# Changes to a minibinder against a Mucilaginibacter RNA recognition motif

The target was an RNA recognition motif (RRM) from Mucilaginibacter.

Target sequence: MAKLFVVGFSREMDEISLLELFTTYCTVGTLTIVRDQETNESRCFGFVTVLDPAGAKRAIEALDGIVIDGRTISVRLTGNETSQKQEPARPFSRKPDQGSKTQRAKRPRR

Starting binder, 66 residues: GEEEIEVDGPVDPDMQEIIRMALEILEEEQPEDEIKFYLDTIEIPPNSGTPRYRRYPVTRRRRRNQ

Here is the predicted structure of the unmutated complex.
């Protein structure tokens, strides 16, 4: 199972409409929208539990960044990556040349 | 402060995780002693396939002896 975080949809988005978006790409176990108890208004974010992890990836690729009713929707995996602001064991992870900091990867390179 | 989370109904581990994530978001917007929200959920059981709509009222309170 994978759990997705979905945010940015309009207050008019309901659970059925959001479900229809996701079921095109993945097998949904549960879909949740967070609403305020006092006003009953959507807080415009929610969570989707997806039974197939490959489907979760398809849903992110298809739906993250999509525009619905003039609003851009964000979809991502939930997990520790957003809450783990502390990565003390890893130095700054630059994309290139982690091994070339002393000398260019090969030369001179040194 | 200590926190108490109150949810109407039985809560499995998946729902517990959703509650915590929702609280993190809501508290970041407005840190308050009491946070109330609904989790409006469609559940699709894998064996029956009949979708069910359920609403989970959640209340988080911070109470301490004064």
């Amino acid at each position: 199972m994978a759990k997705l975080f979905v945010v940015g949809f309009s207050r008019e988005m309901d659970e059925i409409s959001l479900l229809e978006l996701f079921t095109t790409y993945c097998t949904v176990g549960t879909l949740t929208i967070v609403r305020d108890q006092e006003t009953n208004e959507s807080r415009c974010f929610g969570f989707v539990t997806v039974l197939d992890p490959a489907g979760a990836k398809r849903a992110i690729e298809a739906l993250d960044g999509i525009v619905i009713d003039g609003r851009t929707i964000s979809v991502r995996l939930t997990g520790n990556e957003t809450s783990q602001k502390q990565e003390p064991a890893r130095p700054f992870s630059r994309k290139p040349d982690q091994g070339s900091k002393t000398q260019r990867a090969k030369r001179p390179r040194r | 402060g200590e926190e108490e989370i109150e949810v109407d109904g039985p809560v499995d581990p998946d729902m517990q995780e959703i509650i915590r994530m929702a609280l993190e978001i809501l508290e970041e917007e407005q840190p308050e002693d009491e946070i109330k929200f609904y989790l409006d959920t469609i559940e699709i059981p894998p064996n029956s396939g009949t979708p069910r709509y359920r609403r989970y009222p959640v209340t988080r309170r911070r109470r301490r002896n004064q």

All structures and outcomes here were computed, and none was confirmed by experiment.

## P57E

Pro57, in the binder's third strand, only grazed the target's Gln37. P57E strengthened predicted binding, and this design became the current lead. Glu57 made no more contact than the proline had, although the binder's Leu39 now packed against the target's Val34. Proline lacks a backbone NH and fits poorly in most strands, so removing it may have helped the binder's own sheet.

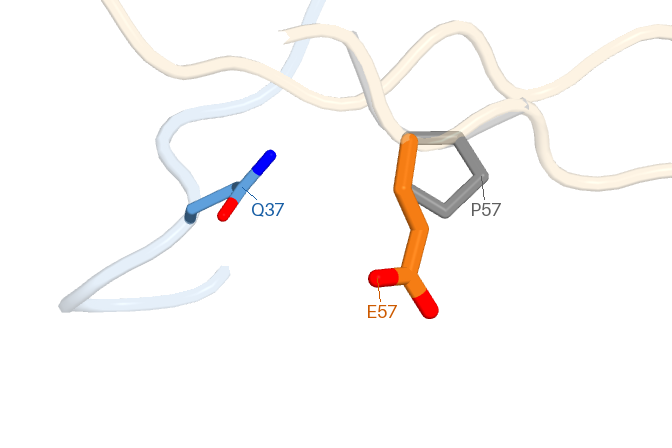
P57E beside the target's Gln37, with the old side chain in gray, the new one in orange and the target in blue. Dashes in these pictures mark polar contacts in a single prediction; the text follows the consensus of the predictions, so the two can differ.

## L26D

Leu26, on the binder's helix, lay against the target's Arg43 and Phe45. With L26D, the binder was predicted to bind far worse than the current lead. Asp26 formed a salt bridge with Arg43 but lost Phe45. The pose shifted, and the backbone hydrogen bonds from binder Phe37 and Val58 to target Gln37 disappeared. An ion pair was probably poor compensation for putting a carboxylate where leucine had covered an aromatic ring.

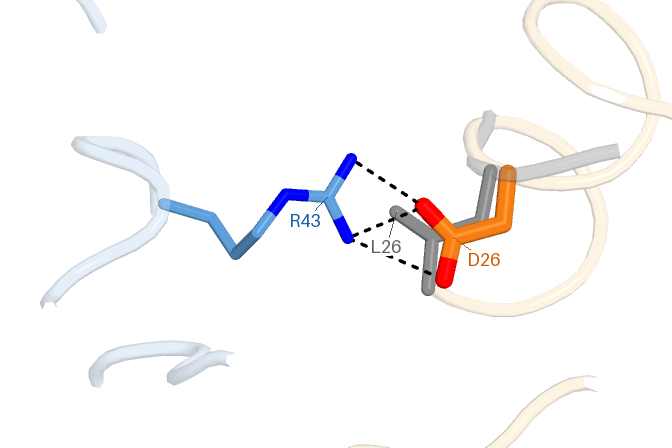
L26D with the target's Arg43.

## E3R/K36H/T41K/R62M

In the binder's second strand, Lys36 packed against the target's Gln37 and Thr41 hydrogen-bonded to its Thr32. Glu3 and Arg62 had no stable contacts. Predicted binding after these changes was on par with the current lead, which was kept. His36 still met Gln37, while Lys41 gave up the hydrogen bond and leaned on the target's Thr30. The pose shifted and lost the same backbone bonds to Gln37 as with L26D, suggesting that their loss alone had not caused that drop.

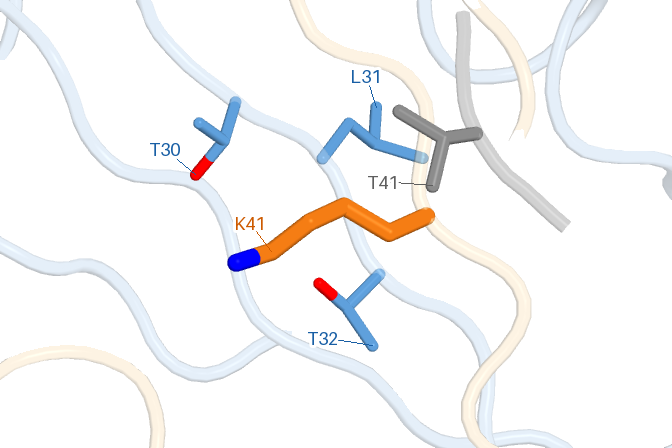
T41K with the target's Thr30, Leu31 and Thr32.

## K36L/Y53V

In the current lead, Lys36 rested on the target's Gln37, and Tyr53, in the third strand, on its Ile16. Given K36L/Y53V, binding was expected to be about unaltered, and the lead stayed. Leu36 kept its partner, whereas the shorter Val53 lost touch with the target. In a shifted pose, binder Ile5 reached target Phe92. Neither the lysine's charge nor the tyrosine's ring seemed essential.

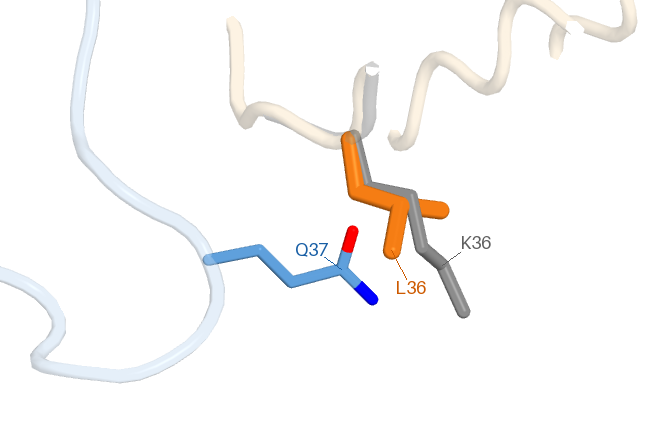
K36L with the target's Gln37.

## I25M/K36Q/F37Y/L39H

The binder's helical Ile25 packed against target Phe5 and Phe45. In the second strand, Lys36 met target Gln37, Phe37 covered Val34 and made a backbone bond to Gln37, and Leu39 sat on Thr32 and Val34. Predicted affinity fell far below that of the current lead. No reliable pose emerged, so there were no new contacts to read. Histidine at the nonpolar position 39 was a plausible cause, but could not be separated from the other changes.

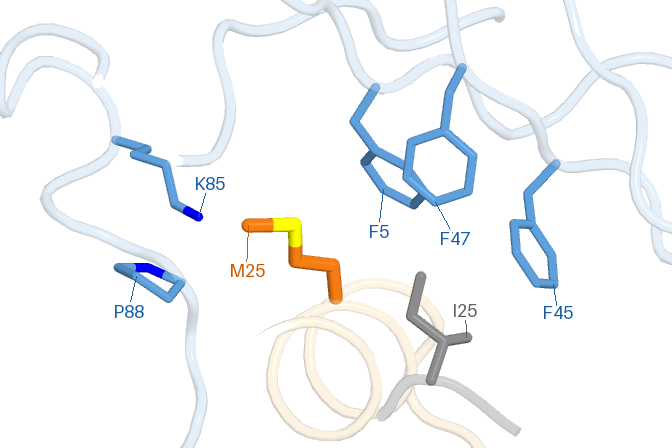
I25M laid onto the earlier design's pose, with target residues including Phe5, Phe45 and Phe47.

## D14E/E57P

Asp14, early in the binder's helix, made a salt bridge to the target's Lys3 and a hydrogen bond to its Thr49, while Glu57 brushed its Gln37. With D14E/E57P, modelled affinity worsened relative to the current lead. Glu14 lost both polar interactions and only skimmed target Met1 and Thr49, and binder Ile18 came away from Lys3. Because this design also undid the earlier change at 57, the loss could not be assigned to Glu14.

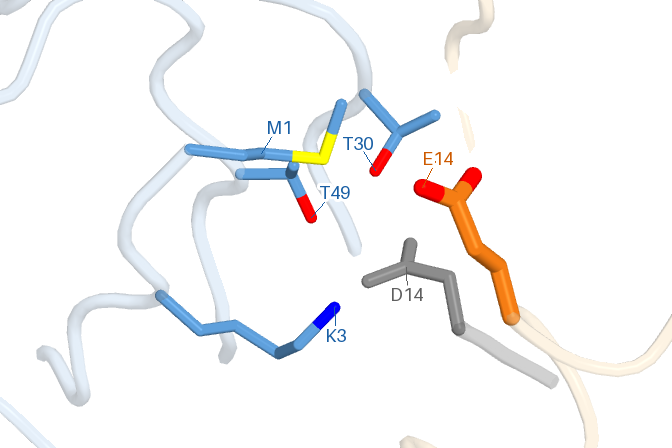
D14E with the target's Met1, Lys3, Thr30 and Thr49.

## E2Y/I18M/K36E/F37L

Binder Glu2 had no lasting contact, and Ile18, on the helix, packed against target Lys3 and Phe47. Binder Lys36 and Phe37 engaged target Gln37, with Phe37 also on Val34. Together these changes weakened predicted binding, and none was kept. Met18 and Leu37 retained their predecessors' partners, and Glu36 even added a backbone bond to Gln37, though binder Asp14 lost its bond to target Thr49. The contacts gave no clear explanation.

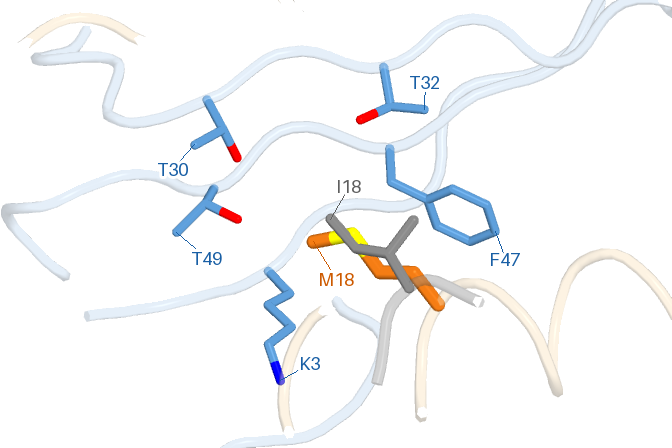
I18M with target residues including Lys3, Thr32 and Phe47.

## D14V/E29L

These changes replaced acids at opposite ends of the binder's helix: Asp14, bonded to target Lys3 and Thr49, and Glu29, paired with target Arg43. The binder was predicted to bind better, and this design became the current lead. Both salt bridges were gone, with Val14 packing on target Met1 and Leu29 hardly reaching Arg43. Binder Ile18 left Lys3 and Leu26 left Arg43, while Ala22 and Ile25 gained contact with target Phe47. Closer nonpolar packing may have outweighed the ion pairs, though neither change was tested alone.

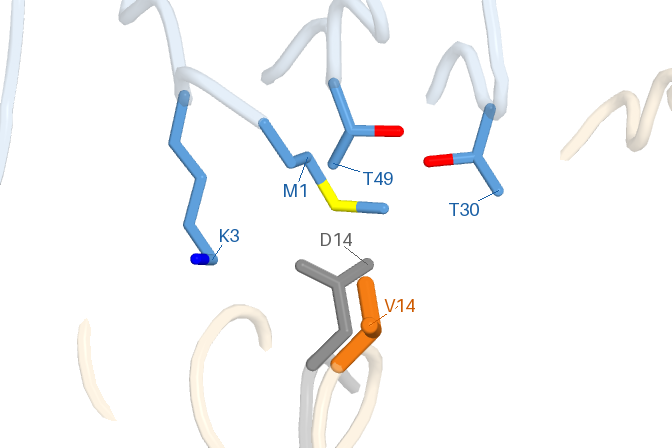
D14V with the target's Met1, Lys3, Thr30 and Thr49.

## R20K/F37L/Y53H/E57D

Binder Arg20, Tyr53 and Glu57 made only glancing contact with target Asn80, Glu15 and Gln37, respectively, while Phe37 lay on Val34 and bonded to Gln37. Predicted binding was worse than that of the current lead, which stayed. Leu37 kept its contacts and Asp57 gained a hydrogen bond to Gln37. However, binder Ile25 left target Phe47, and binder Tyr38 and Asp40 stopped packing on target Arg35. F37L had now appeared in two weaker designs, hinting that the larger ring mattered.

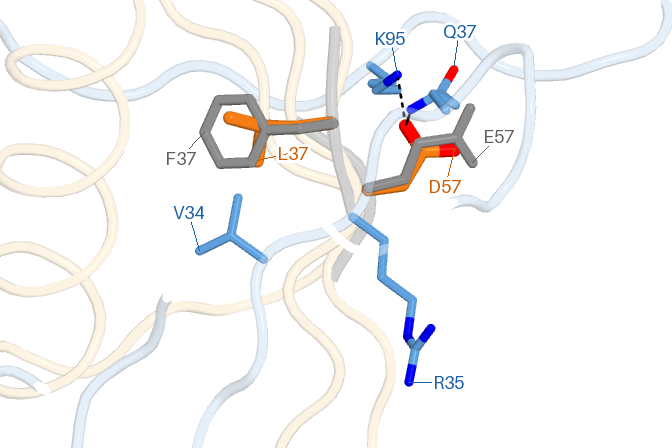
F37L and E57D with the target's Val34, Arg35, Gln37 and Lys95.

## E57P

Binder Glu57, still at the fringe of the target's Gln37, was returned to proline on its own. Binding was expected to diminish, so Glu57 was retained. Pro57 touched Gln37 just as lightly, but binder Tyr38 lost its packing against target Arg35. This mirrored the first design and supported an indirect effect of proline through the binder's sheet.

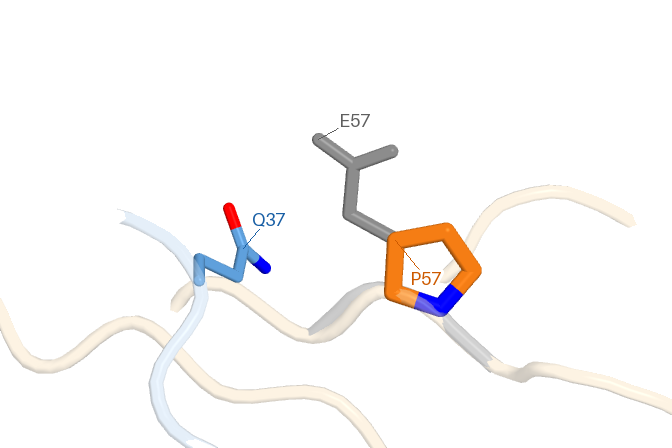
E57P with the target's Gln37.

## G1P/N65P

Gly1 and Asn65 lay at the binder's two ends, neither in steady contact with the target. Predicted affinity after G1P/N65P was lower than the current lead's, and both changes were dropped. The prolines made no stable contacts either, and nothing at the interface accounted for the decline.

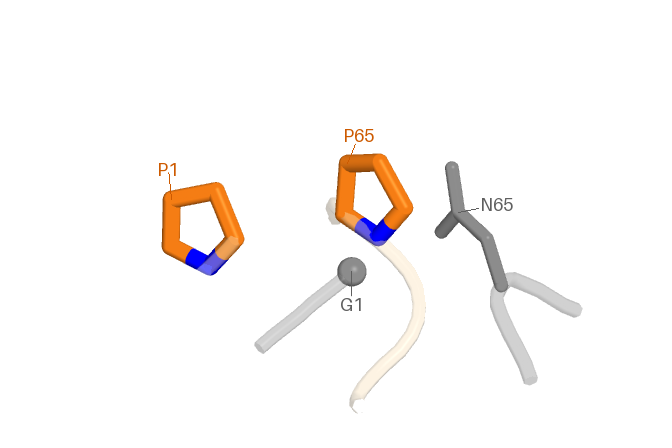
G1P and N65P, with no target residue close enough to be drawn.

## V14W/R20Q/I25M/I42H

On the binder's helix, Val14 touched target Met1, Arg20 grazed Asn80, and Ile25 spanned Phe5, Phe45 and Phe47. Binder Ile42, in the second strand, packed against target Glu15, Ile16 and Leu19 and made a backbone bond to Leu31. Modelled affinity worsened greatly, leaving the current lead in place. In a shifted pose, Trp14 lay on Lys3 and Met25 lost Phe47. His42 kept Glu15 and the backbone bond but lost Ile16 and Leu19. A polar ring probably suited that aliphatic patch badly, although the other changes may have contributed.

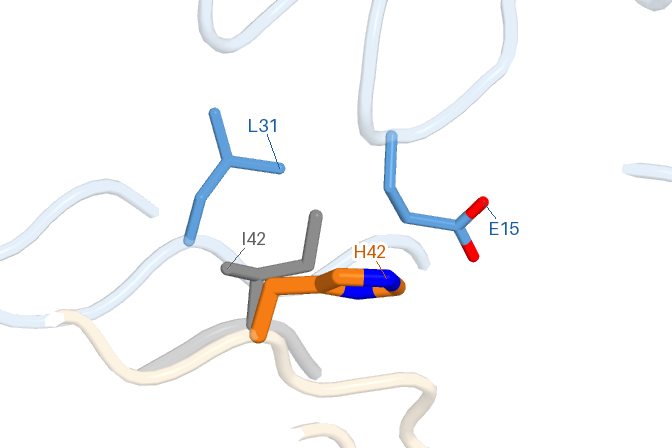
I42H with the target's Glu15 and Leu31.

## T50R

Thr50 sat in a binder loop with no persistent target contact. T50R left predicted binding essentially as it was and was not carried forward. Arg50 found no partner, as might be expected away from the interface. Binder Val14 lost its contact with target Met1 at no evident cost.

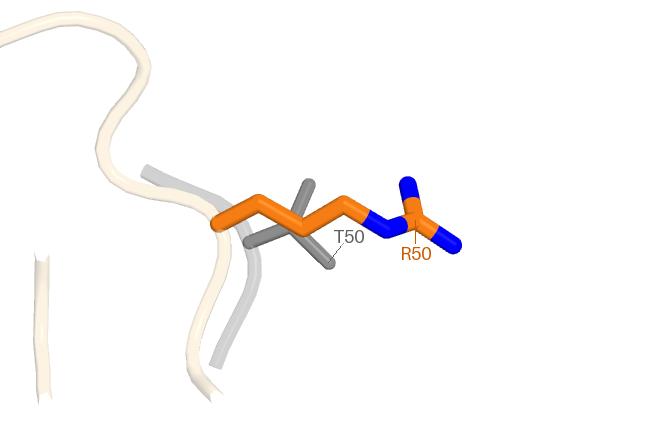
T50R, with no target residue near enough to be shown.

## E17D/E27D

Both glutamates were on the binder's helix, Glu17 against the target's Lys3 and Glu27 without a steady partner. With the shorter acids, the binder was predicted to bind about as well as before, and the current lead was unchanged. Asp17 kept the packing and added a salt bridge to Lys3, while Asp27 remained unengaged. Again, an ion pair with this lysine seemed to be worth little.

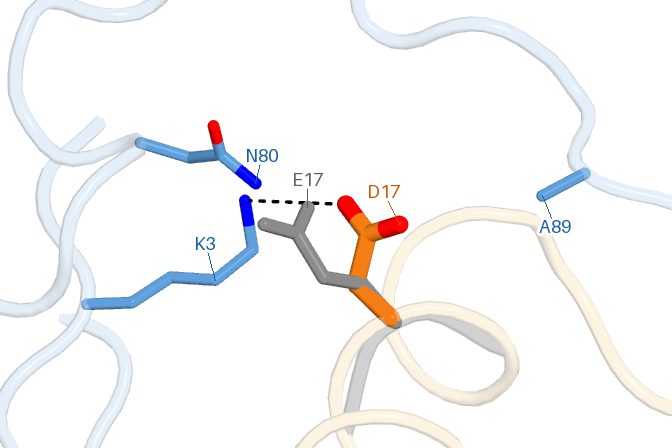
E17D with the target's Lys3, Asn80 and Ala89.

## F37D/Y38R/L39Q/Y53L

Binder Phe37 and Leu39 covered target Val34, with Leu39 also on Thr32. Between them, Tyr38 paired its backbone with target Arg35 and packed against Arg35 and Gln37. Binder Tyr53 just reached target Glu15. Predicted binding was far worse than that of the current lead, and no dependable pose was found. Polar residues at 37 and 39 probably removed the nonpolar cover for Val34, and Arg38 may have been repelled by Arg35.

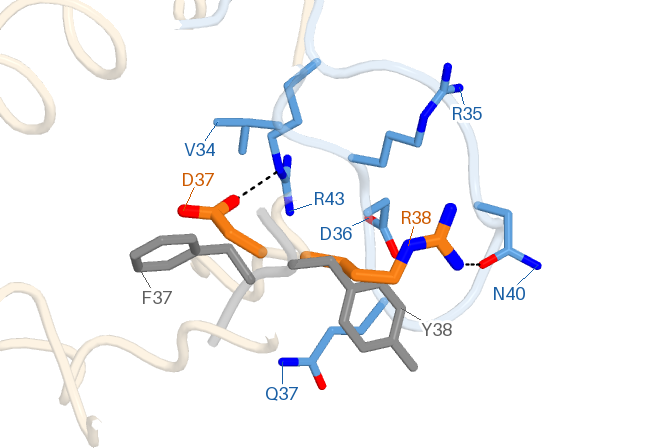
F37D and Y38R with target residues including Val34, Arg35 and Gln37.

## E57R

This change reversed the charge of binder Glu57, at the edge of the target's Gln37. Binding was expected to be about the same, and the current lead kept its glutamate. Arg57 also only brushed Gln37. With opposite charges tolerated, the original gain most likely came from removing proline.

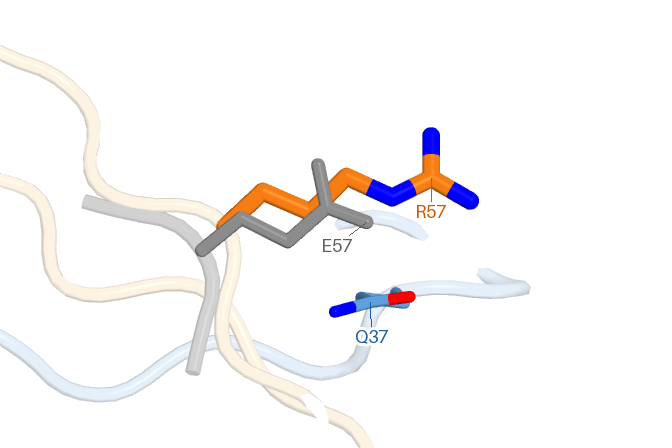
E57R with the target's Gln37.

## E2P/D8N/E17S/Q30E

Glu2, Asp8 and Gln30 lay in binder loops without stable contacts, while Glu17 packed on the target's Lys3. Predicted affinity improved over the current lead, and all four changes were kept. Ser17 scarcely touched Lys3, Glu30 formed a salt bridge with target Arg43, and Pro2 and Asn8 made no steady contacts. Binder Ile5 and Val7 gained backbone hydrogen bonds to Ser93 in the target's C-terminal tail, and binder Arg20 packed against target Phe92. Engaging the tail may have driven the gain, but no single change could be credited.

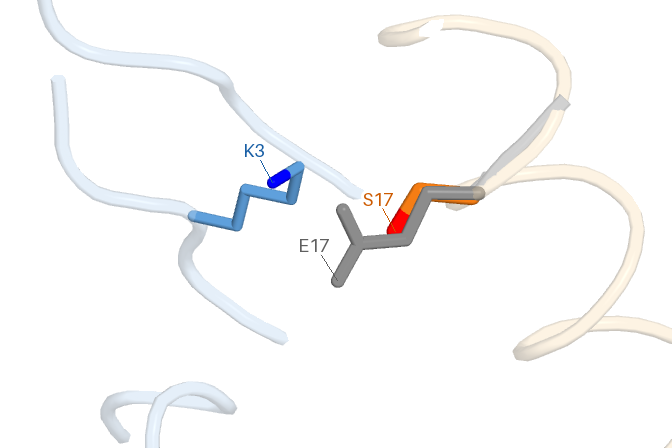
E17S with the target's Lys3.

## The resulting binder

That design was the best overall, with a confidently modelled interface and far better predicted binding than the start. It carried E2P/D8N/D14V/E17S/E29L/Q30E/P57E.

Final sequence: GPEEIEVNGPVDPVMQSIIRMALEILEELEPEDEIKFYLDTIEIPPNSGTPRYRRYEVTRRRRRNQ

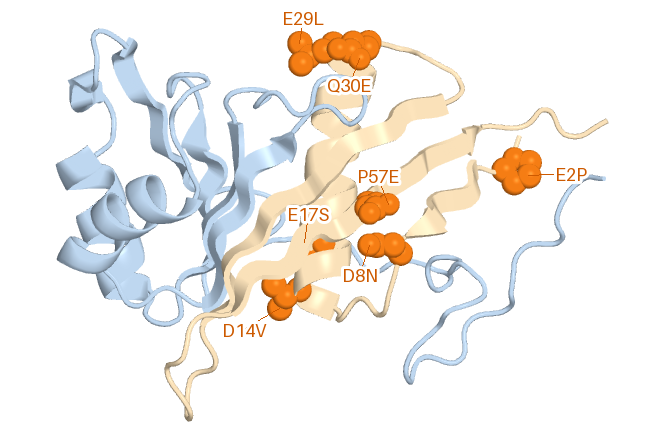
The final complex, with the target in pale blue, the binder in pale orange and side chains that differ from the start as orange spheres.

## What this target wants from a binder

The predictions favored a nonpolar helix face over the target's Phe5, Phe45 and Phe47, supplied by binder Ile18, Met21, Ala22, Ile25 and Leu26. They also favored a strand that paired its backbone with the target between Gly29 and Gln37. That strand carried hydrophobic side chains, Phe37 and Leu39 over target Val34 and Ile42 and Ile44 around target Leu19, although the evidence for them came from contacts and combined changes. In the best design, binder Ile5, Val7, Val11, Gln16, Ile19 and Arg20 also gathered around target Phe92.

Salt bridges to target Lys3 appeared dispensable, and binder positions 36, 50 and 57 tolerated varied side chains. An acid facing target Arg43 was compatible with better predicted binding at loop position 30, but costly in place of Leu26. The predictions argued against proline at 57, against polar residues at 37, 39 and 42, and against trading nonpolar packing for a charge pair.